The antibody Fv discussed here covers a helix and the loop that follows it on a LytTr DNA-binding domain-containing protein from Dokdonia. That surface mixes exposed hydrophobic side chains with charged ones. All structures and outcomes below are computed, not measured.

Target: MDHKVSDNSKKSIECLYGKIAFPLQKGFRFEDISDIQYIIANGSYSKVYFRNQKQLLVSKNLKFYELKLWDREFMRIHPSTLINFNYIKELDRSEGGSVIMQDGKQLPISRQKRLELEALIRENS

Starting design: VH: QVQLVQSGAEVVKPGASVKVSCKASGYIYNKLVIHWVRQAPGQGLEWIGSIYDFVDEKNYAQKFQGRATLTVDTSISTAYMELSRLRSDDTAVYYCTRPGKGEHELLAVWGKGTTVTVSS VL: DIVMTQTPLSLSVTPGQPASISCKSSQSLLESDGSTYLSWYLQKPGQSPQSLIYKVSNRVSGVPDRFSGSGSGTDFTLKISRVEAEDVGVYYCGQNSVDSSTFGSGTKVEIK

In silico complex, binder last:
């Protein structure tokens, strides 16, 4: 009944299932994990790329997010790169291999990680 | 259907070391994650440490820092807990356990335990 | 380190009667993501621990609905609405994370 806007908005902010908190200068931004395409190392920082071409620079390194998302459909495919399987568009085997993401970004992948990713894809197809 | 299979019982002397193994199957996305918990006779559960091999992270309870060593051999999907400089109060059942999918703060799967008896 | 205090240390319960176990933490278990990571475990005689409840009140799959968890902040309760013979064992609350874990001292539940 009290679908009145403010209470629903407040209650939605407090519900964090399926979300991850990203640190900001004055708090946290909560984003749906399903909206994350990939995360790229940027020194001691990480740059988060979302499905809507949004980006967020956060003061946590890539290892922090790899650990935080350990039980989700993410893989560290390169020392600098953590990807969400659900946003893979294609695997390109030329010149050592790369992963093409839904936004068109071409990301390097090590040979060992490519074989692991291919195996996971076969197990789930 | 994740399973944790632990090595058999050990009887060791004070001052020695023991190494307990835990073979895991059914990994979540090929990531090996193991926590170690012990239980002395008639006592409660005591956390020893954790190893998150895919990020090279090892954590130890302060009580065990310097005596416990957690390692993995990924080629055989096996985690190890080594405890050194054993004393009689280290006699306990040693469990390996791991979080469930989506519930990384819940120790969802438990091995059967390995009894370590420190006997003079 | 977080200290988890369970009371009582033991319970003798007539079959079919309710049981209640308290767990108090030395600091709030509410995380900045809005979740409270408090779990309950049962160790039946001669067995490994098994999980019952996660995030205060969520039953693990297969756990009967006579088990319920509640609480917030530092005060938590596990209730068994009607104790059955199969519920005998030691109950532990736990705060578990990647880099540290703490268990309560345990509450032994027996049938009268």
């Amino acid at each position: 009944m009290d679908h009145k806007v403010s209470d629903n908005s407040k209650k939605s902010i407090e519900c964090l299932y399926g979300k991850i908190a990203f640190p900001l200068q004055k708090g946290f931004r909560f984003e749906d994990i399903s909206d994350i395409q990939y995360i790229i190392a940027n020194g001691s920082y990480s740059k988060v790329y979302f499905r809507n071409q949004k980006q967020l620079l956060v003061s946590k390194n890539l290892k922090f997010y790899e650990l935080k998302l350990w039980d989700r459909e993410f893989m560290r495919i390169h020392p600098s790169t953590l990807i969400n399987f659900n946003y893979i568009k294609e695997l390109d085997r030329s010149e050592g291999g790369s992963v093409i993401m839904q936004d068109g970004k071409q990301l390097p992948i090590s040979r060992q990680k490519r074989l692991e990713l291919e195996a996971l894809i076969r197990e789930n197809s | 259907q994740v399973q944790l299979v632990q090595s058999g019982a050990e009887v060791v002397k004070p001052g020695a070391s023991v190494k307990v193994s835990c073979k895991a199957s059914g990994y979540i996305y090929n990531k090996l994650v193991i926590h170690w918990v012990r239980q002395a006779p008639g006592q409660g559960l005591e956390w020893i440490g954790s190893i998150y091999d895919f990020v090279d992270e090892k954590n130890y309870a302060q009580k065990f820092q310097g005596r416990a060593t957690l390692t993995v051999d990924t080629s055989i999907s096996t985690a190890y807990m080594e405890l050194s400089r054993l004393r009689s109060d280290d006699t306990a059942v040693y469990y390996c356990t791991r979080p469930g999918k989506g519930e990384h703060e819940l120790l969802a799967v438990w091995g059967k335990g390995t009894t370590v008896t420190v006997s003079s | 380190d977080i200290v988890m205090t369970q009371t009582p240390l033991s319970l003798s319960v007539t079959p079919g009667q309710p049981a209640s176990i308290s767990c108090k933490s030395s600091q709030s278990l509410l995380e900045s993501d809005g979740s409270t990571y408090l779990s309950w475990y049962l160790q039946k005689p001669g067995q490994s621990p098994q999980s019952l409840i996660y995030k205060v009140s969520n039953r693990v799959s297969g756990v009967p609905d006579r088990f319920s968890g509640s609480g917030s902040g530092t005060d938590f309760t596990l209730k068994i609405s009607r104790v059955e013979a199969e519920d005998v064992g030691v109950y532990y609350c736990g705060q578990n994370s990647v880099d540290s874990s703490t268990f309560g001292s345990g509450t032994k539940v027996e049938i009268k």

Numbering runs sequentially along each chain. At the outset, heavy K31, V33, F54, P99 and H104 gather around target W70. Heavy Y52, F54 and V55 lie along the target helix at K63, E66 and L67, where heavy E57 forms a salt bridge with target K63. Heavy Y29 covers target D71, R72, E73 and F85.

## Trial 1: heavy 52 and 100

The heavy chain takes Y to F at position 52 and G to R at position 100. This variant is predicted to bind far less strongly than the starting design, which remains the running best. Heavy Y52 rests against target L67, and heavy G100 just grazes target W70. The variant has no reliable placement on the target, so we cannot tell whether the missing hydroxyl or the bulky new cation is responsible.

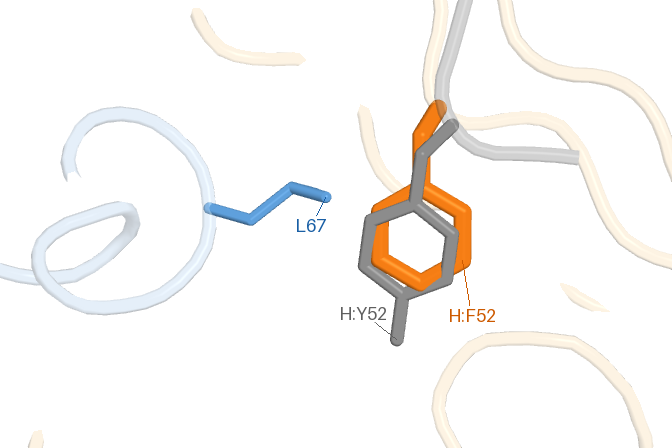
Heavy Y to F at position 52 beside target L67, with the old side chain gray, the new one orange and target residues blue. These views use one predicted model apiece and draw its polar contacts as dashes; some don't hold up in repeat predictions, and the text doesn't count them.

## Trial 2: heavy 54 and light 98

Let's talk about F to L at heavy position 54, with V to I at light position 98. The pair badly hurts predicted binding and is dropped. Heavy F54 lies across target E66, L67 and W70, while light V98 has no lasting contact. The variant's pose is uncertain, but leucine plausibly cannot cover that patch as a flat ring does.

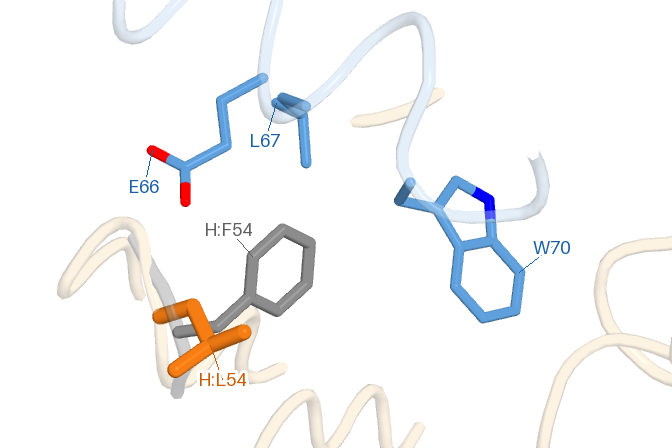
Heavy F to L at position 54, laid onto the earlier pose, with target E66, L67 and W70.

## Trial 3: heavy 100, light 32 and 34

Here we have G to E at heavy position 100, S to E at light position 32 and G to F at light position 34. Against the target, this form is predicted to perform better, and it becomes the running best.

Light S32 only brushes target F28, whereas E32 leans on it and forms a salt bridge with target K60. Light F34 puts a ring against target F28 and F30, where glycine offered nothing. Heavy position 100 stays marginal, trading a graze of target W70 for one of D71. The pose shifts, bringing heavy N30 onto target L120 and heavy V55 onto target L67. The new aromatic cluster and charge pair are the likeliest sources of the gain, though neither is isolated.

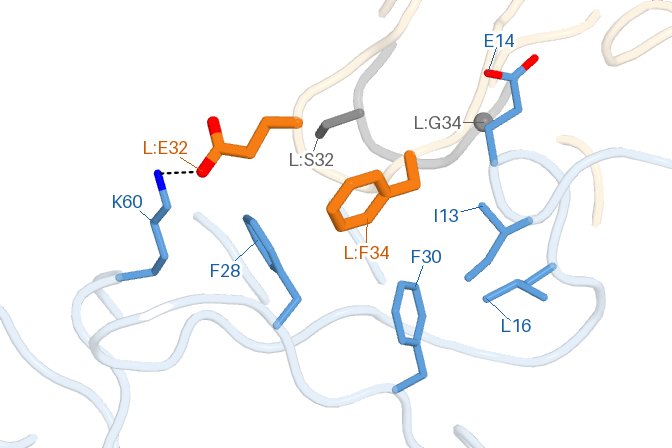
Light G to F at position 34 and S to E at position 32, with target residues including F28, F30 and K60.

## Trial 4: heavy 30 and light 36

The substitutions are N to I at heavy position 30 and T to N at light position 36. It seems from the model that this variant binds far less strongly than the running best, so neither is kept. Heavy N30 touches target L120, and light T36 hydrogen-bonds to target E14. Isoleucine ought to suit a leucine neighbour, so disturbing the hydrogen bond may be the problem, but no dependable pose emerges to check this.

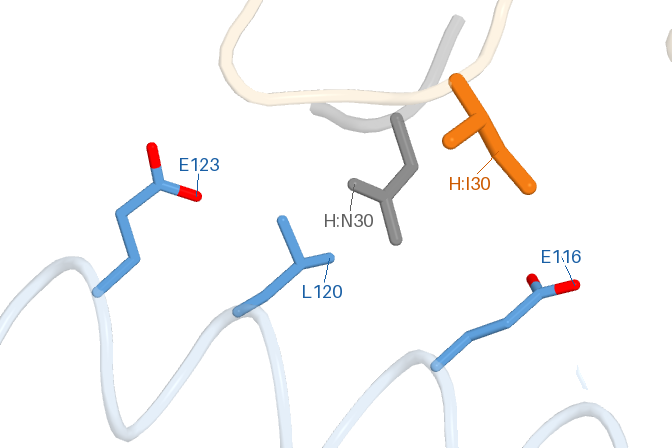
Heavy N to I at position 30, with target E116, L120 and E123.

## Trial 5: heavy 29 and 52

Consider Y to V at position 29 and Y to R at position 52, both in the heavy chain. They sharply weaken predicted binding and are discarded. Heavy Y29 spans target D71, R72, E73, F85 and N124, and heavy Y52 meets target L67. The model cannot place the variant with confidence. Valine is probably too short for so wide a surface, and arginine brings a charge next to a leucine.

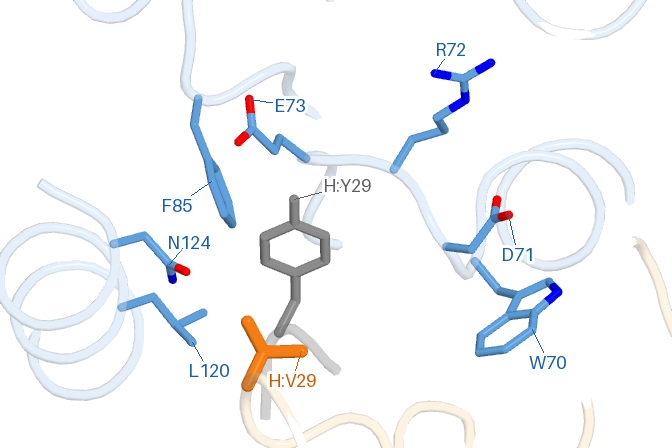
Heavy Y to V at position 29, with target residues including D71, R72, E73, F85 and N124.

## Trial 6: heavy 54 and light 34

With F to Y at heavy position 54 and F to R at light position 34, the design is predicted to perform far worse than the running best, which stands. Both phenylalanines sit on largely hydrophobic patches, heavy F54 by target L67 and W70, and light F34 on target F28 and F30. Burying a hydroxyl or a charge there could be costly, although the variant gives no trustworthy pose to show it.

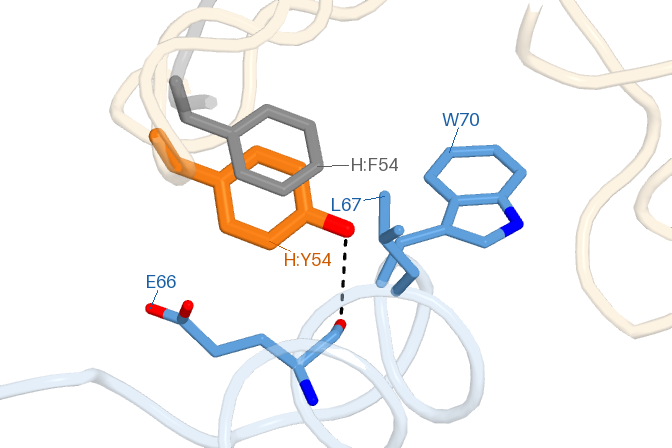
Heavy F to Y at position 54, with target E66, L67 and W70.

## Trial 7: heavy 29 and 57

The heavy chain now takes Y to F at position 29 and E to M at position 57. This variant appears, by prediction, to bind about as strongly as the running best, and is not adopted.

Heavy F29 keeps target E73 and F85, leaves D71, R72 and N124, and picks up F74, M75 and L120. Heavy M57 gives up the salt bridge with target K63 to lie against target L67. As the pose shifts, heavy I28 moves from target W70 and D71 to E73, and heavy N30 loses target L120. Position 29 may simply accept either ring, or the two substitutions may offset each other.

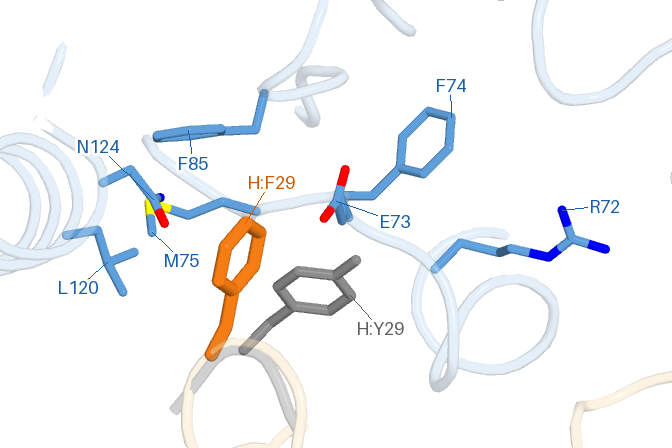
Heavy Y to F at position 29, with target residues including E73, F74, M75, F85 and L120.

## Trial 8: heavy 102, light 33 and 34

Let's take G to K at heavy position 102, D to S at light position 33 and F to Y at light position 34. Together they hurt predicted binding and are set aside. The backbone of heavy G102 hydrogen-bonds to target D71, light D33 pairs with target K68, and light F34 sits on target F28 and F30. Serine cannot make that salt bridge, and the other two substitutions may crowd their sites. With the pose unresolved, the blame cannot be divided.

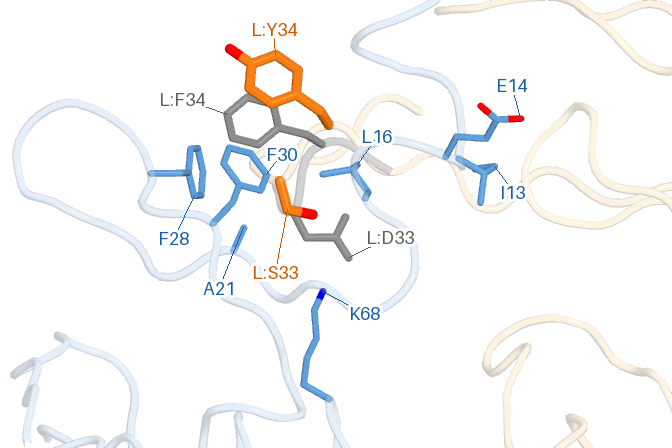
Light F to Y at position 34 and D to S at position 33, with target residues including F28, F30 and K68.

## Trial 9: heavy 29 and 104, light 35

This trial combines Y to E at heavy position 29, H to K at heavy position 104 and S to N at light position 35. The computed performance is worse than that of the running best, which is retained.

Heavy E29 holds none of the tyrosine's contacts, perhaps because it is repelled by target D71 and E73. Heavy K104 reaches target K68, W70 and D71, where the histidine had no stable contact in the running best. Light N35 loses the serine's faint touch on target E14. The pose also shifts, pulling heavy I28 and N30 off their partners. Losing the ring at heavy 29 probably outweighs what the lysine adds.

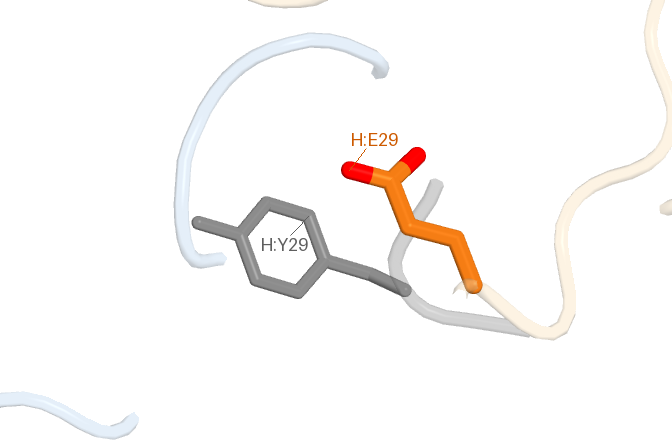
Heavy Y to E at position 29, with the old binder laid onto the new pose and no target residue close enough to draw.

## Trial 10: heavy 57 and light 31

Next come E to M at heavy position 57 and E to D at light position 31. The model suggests that this variant binds more strongly than the running best, and both are carried forward.

Heavy M57 again exchanges the salt bridge with target K63 for contact with target L67. Light E31 has no regular partner, but in the shifted pose the shorter D31 forms a salt bridge with target K68. The methionine brought no net gain in trial 7, which hints that the aspartate matters, although the accompanying substitution differed there.

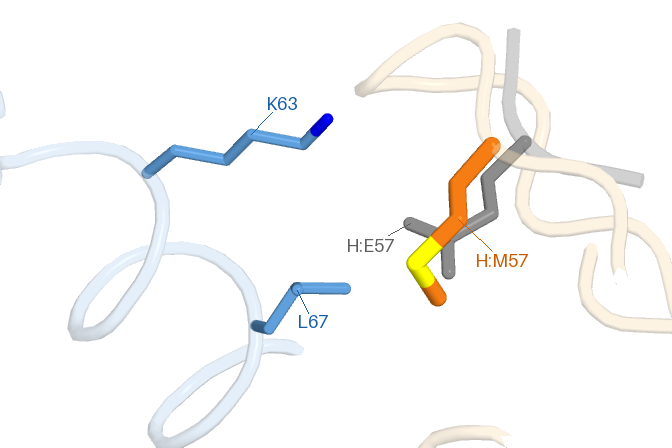
Heavy E to M at position 57, with target K63 and L67.

## Trial 11: heavy 52 and 54, light 57

Now for Y to S at heavy position 52, F to V at heavy position 54 and S to T at light position 57. The set greatly harms predicted binding and is dropped. Light S57 makes no steady contact, whereas the two heavy rings cover target L67, with F54 also reaching target E66 and W70. No convincing pose is found, but shrinking both rings would presumably leave this hydrophobic stretch poorly covered.

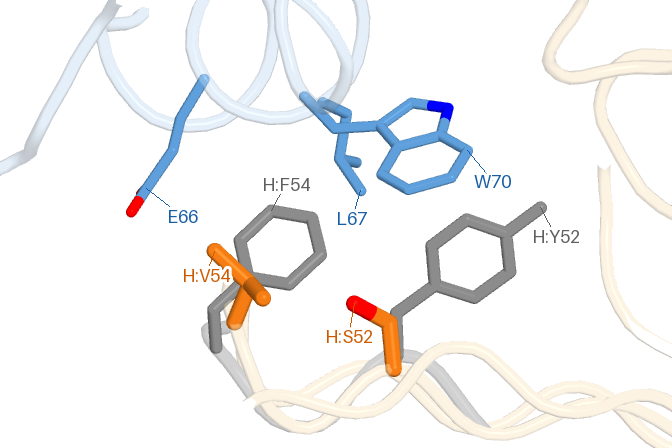
Heavy F to V at position 54 and Y to S at position 52, laid onto the earlier pose, with target E66, L67 and W70.

## Trial 12: heavy 28 and 53, light 31

With I to T at heavy position 28, D to N at heavy position 53 and D to Y at light position 31, the design is expected to fare far worse than the running best, and none is kept.

Heavy T28 loses the isoleucine's hold on target W70 and D71, and light Y31 loses the salt bridge with target K68. Heavy position 53 has no stable target contact either way, though it could shape its loop. In the altered pose, heavy K101 meets target D71, but heavy Y29 leaves target D71, R72 and E73. Weakening both chains' grip at once may explain the large drop.

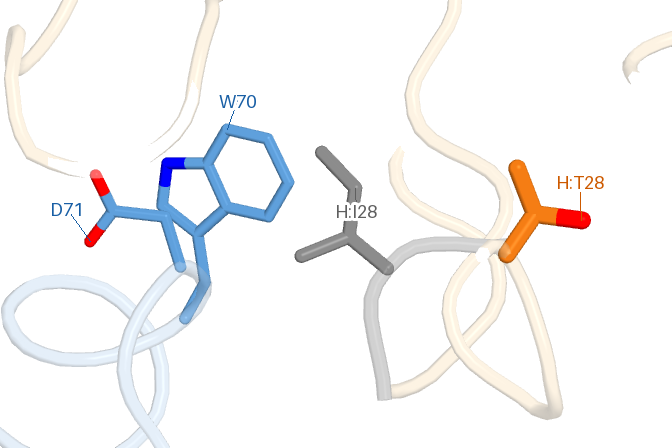
Heavy I to T at position 28, with target W70 and D71.

## Trial 13: light 35 and 99

The light chain takes S to N at position 35 and D to L at position 99. This variant is predicted to bind more strongly and takes over as the running best.

The new residues do little directly. Light N35 just brushes target E14 and C15, where the serine now had no steady contact, and light 99 has none before or after. However, light F34 gains contact with target I13 and C15, including a backbone-to-backbone hydrogen bond with C15. Asparagine may help its loop settle there, but it did not rescue trial 9, and removing the charge at light 99 could also contribute.

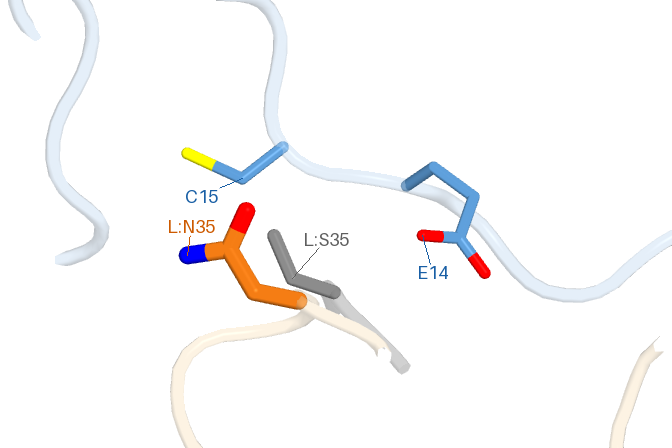
Light S to N at position 35, with target E14 and C15.

## Trial 14: heavy 57 and light 34

Let's look at M to E at heavy position 57, with F to R at light position 34. They strongly reduce predicted binding, and the running best stays.

Heavy E57 recovers the salt bridge with target K63 but leaves target L67. Light R34 still lies on target F28 and F30, yet loses target I13, E14, C15 and A21, along with the backbone hydrogen bond. Light T36 also loses its hydrogen bond to target E14, and heavy E105 its bond to target W70. Arginine seems a poor substitute for the ring in this mostly nonpolar pocket, though the reversion at heavy 57 may share the cost.

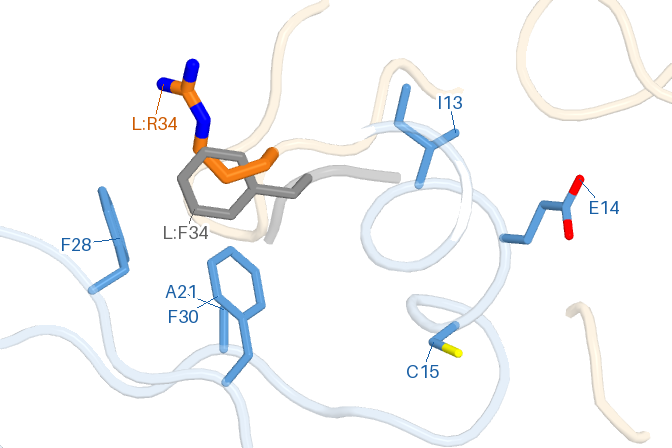
Light F to R at position 34, with target I13, E14, C15, A21, F28 and F30.

## Trial 15: heavy 52 and 57, light 34

This trial has Y to H at heavy position 52, M to E at heavy position 57 and F to R at light position 34. The form is predicted to perform worse than the running best and is not kept.

Heavy Y52 by now only skims target L67 and W70, and H52 skims L67 alone. Heavy E57 again swaps target L67 for K63. This time light R34 keeps target A21, F28, F30 and the backbone bond to C15, and it hydrogen-bonds to the backbone of target I13. Light L99 also reaches target L67. The histidine is the only difference from trial 14, so it appears to soften the loss, though its own faint contact does not explain how.

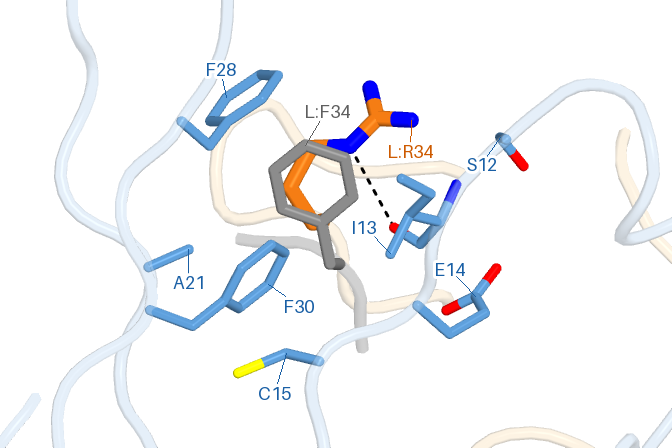
Light F to R at position 34, with target residues including I13, C15, A21, F28 and F30.

## The overall best

The best design is the one from trial 13, carrying heavy M57 and E100 and light D31, E32, F34, N35 and L99. It is predicted to bind far better than the start, with moderate confidence in the modelled interface.

Final design: VH: QVQLVQSGAEVVKPGASVKVSCKASGYIYNKLVIHWVRQAPGQGLEWIGSIYDFVDMKNYAQKFQGRATLTVDTSISTAYMELSRLRSDDTAVYYCTRPEKGEHELLAVWGKGTTVTVSS VL: DIVMTQTPLSLSVTPGQPASISCKSSQSLLDEDFNTYLSWYLQKPGQSPQSLIYKVSNRVSGVPDRFSGSGSGTDFTLKISRVEAEDVGVYYCGQNSVLSSTFGSGTKVEIK

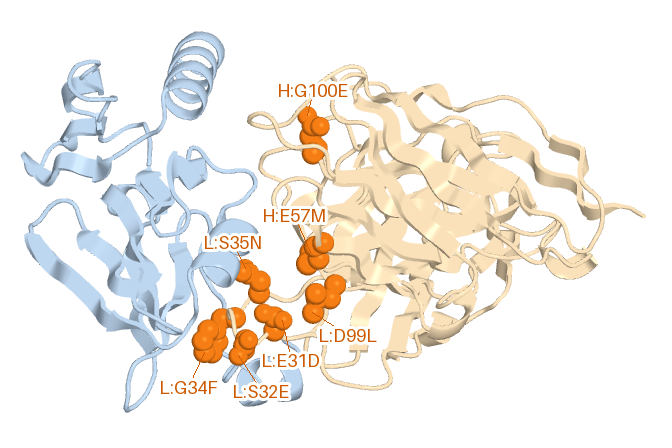
The final complex, with the target pale blue, the binder pale orange and side chains that differ from the start as orange spheres.

## What this target wants

The predictions favor hydrophobic cover for target L67 and W70, with phenylalanine at heavy 54 supported by heavy I28, V33, M57 and P99. They favor a large ring at heavy 29, tyrosine or perhaps phenylalanine, over target E73 and F85. Heavy K31, G102 and E105 supply hydrogen bonds around target W70 and D71.

On the light chain, they favor phenylalanine at 34 against target F28 and F30, with its backbone bonded to target C15. Acids at light 31 and 33 pair with target K68, another at light 32 pairs with target K60, and light T36 bonds to target E14. The salt bridge to target K63 appears dispensable.

The substitutions to avoid are smaller or more polar residues at heavy 54, a small or acidic residue at heavy 29, a more polar residue at light 34, and anything that removes the acids facing target K68. Heavy 52 is safest as tyrosine, with histidine a possible alternative. Since every trial changes several residues together, these preferences are inferences from combinations.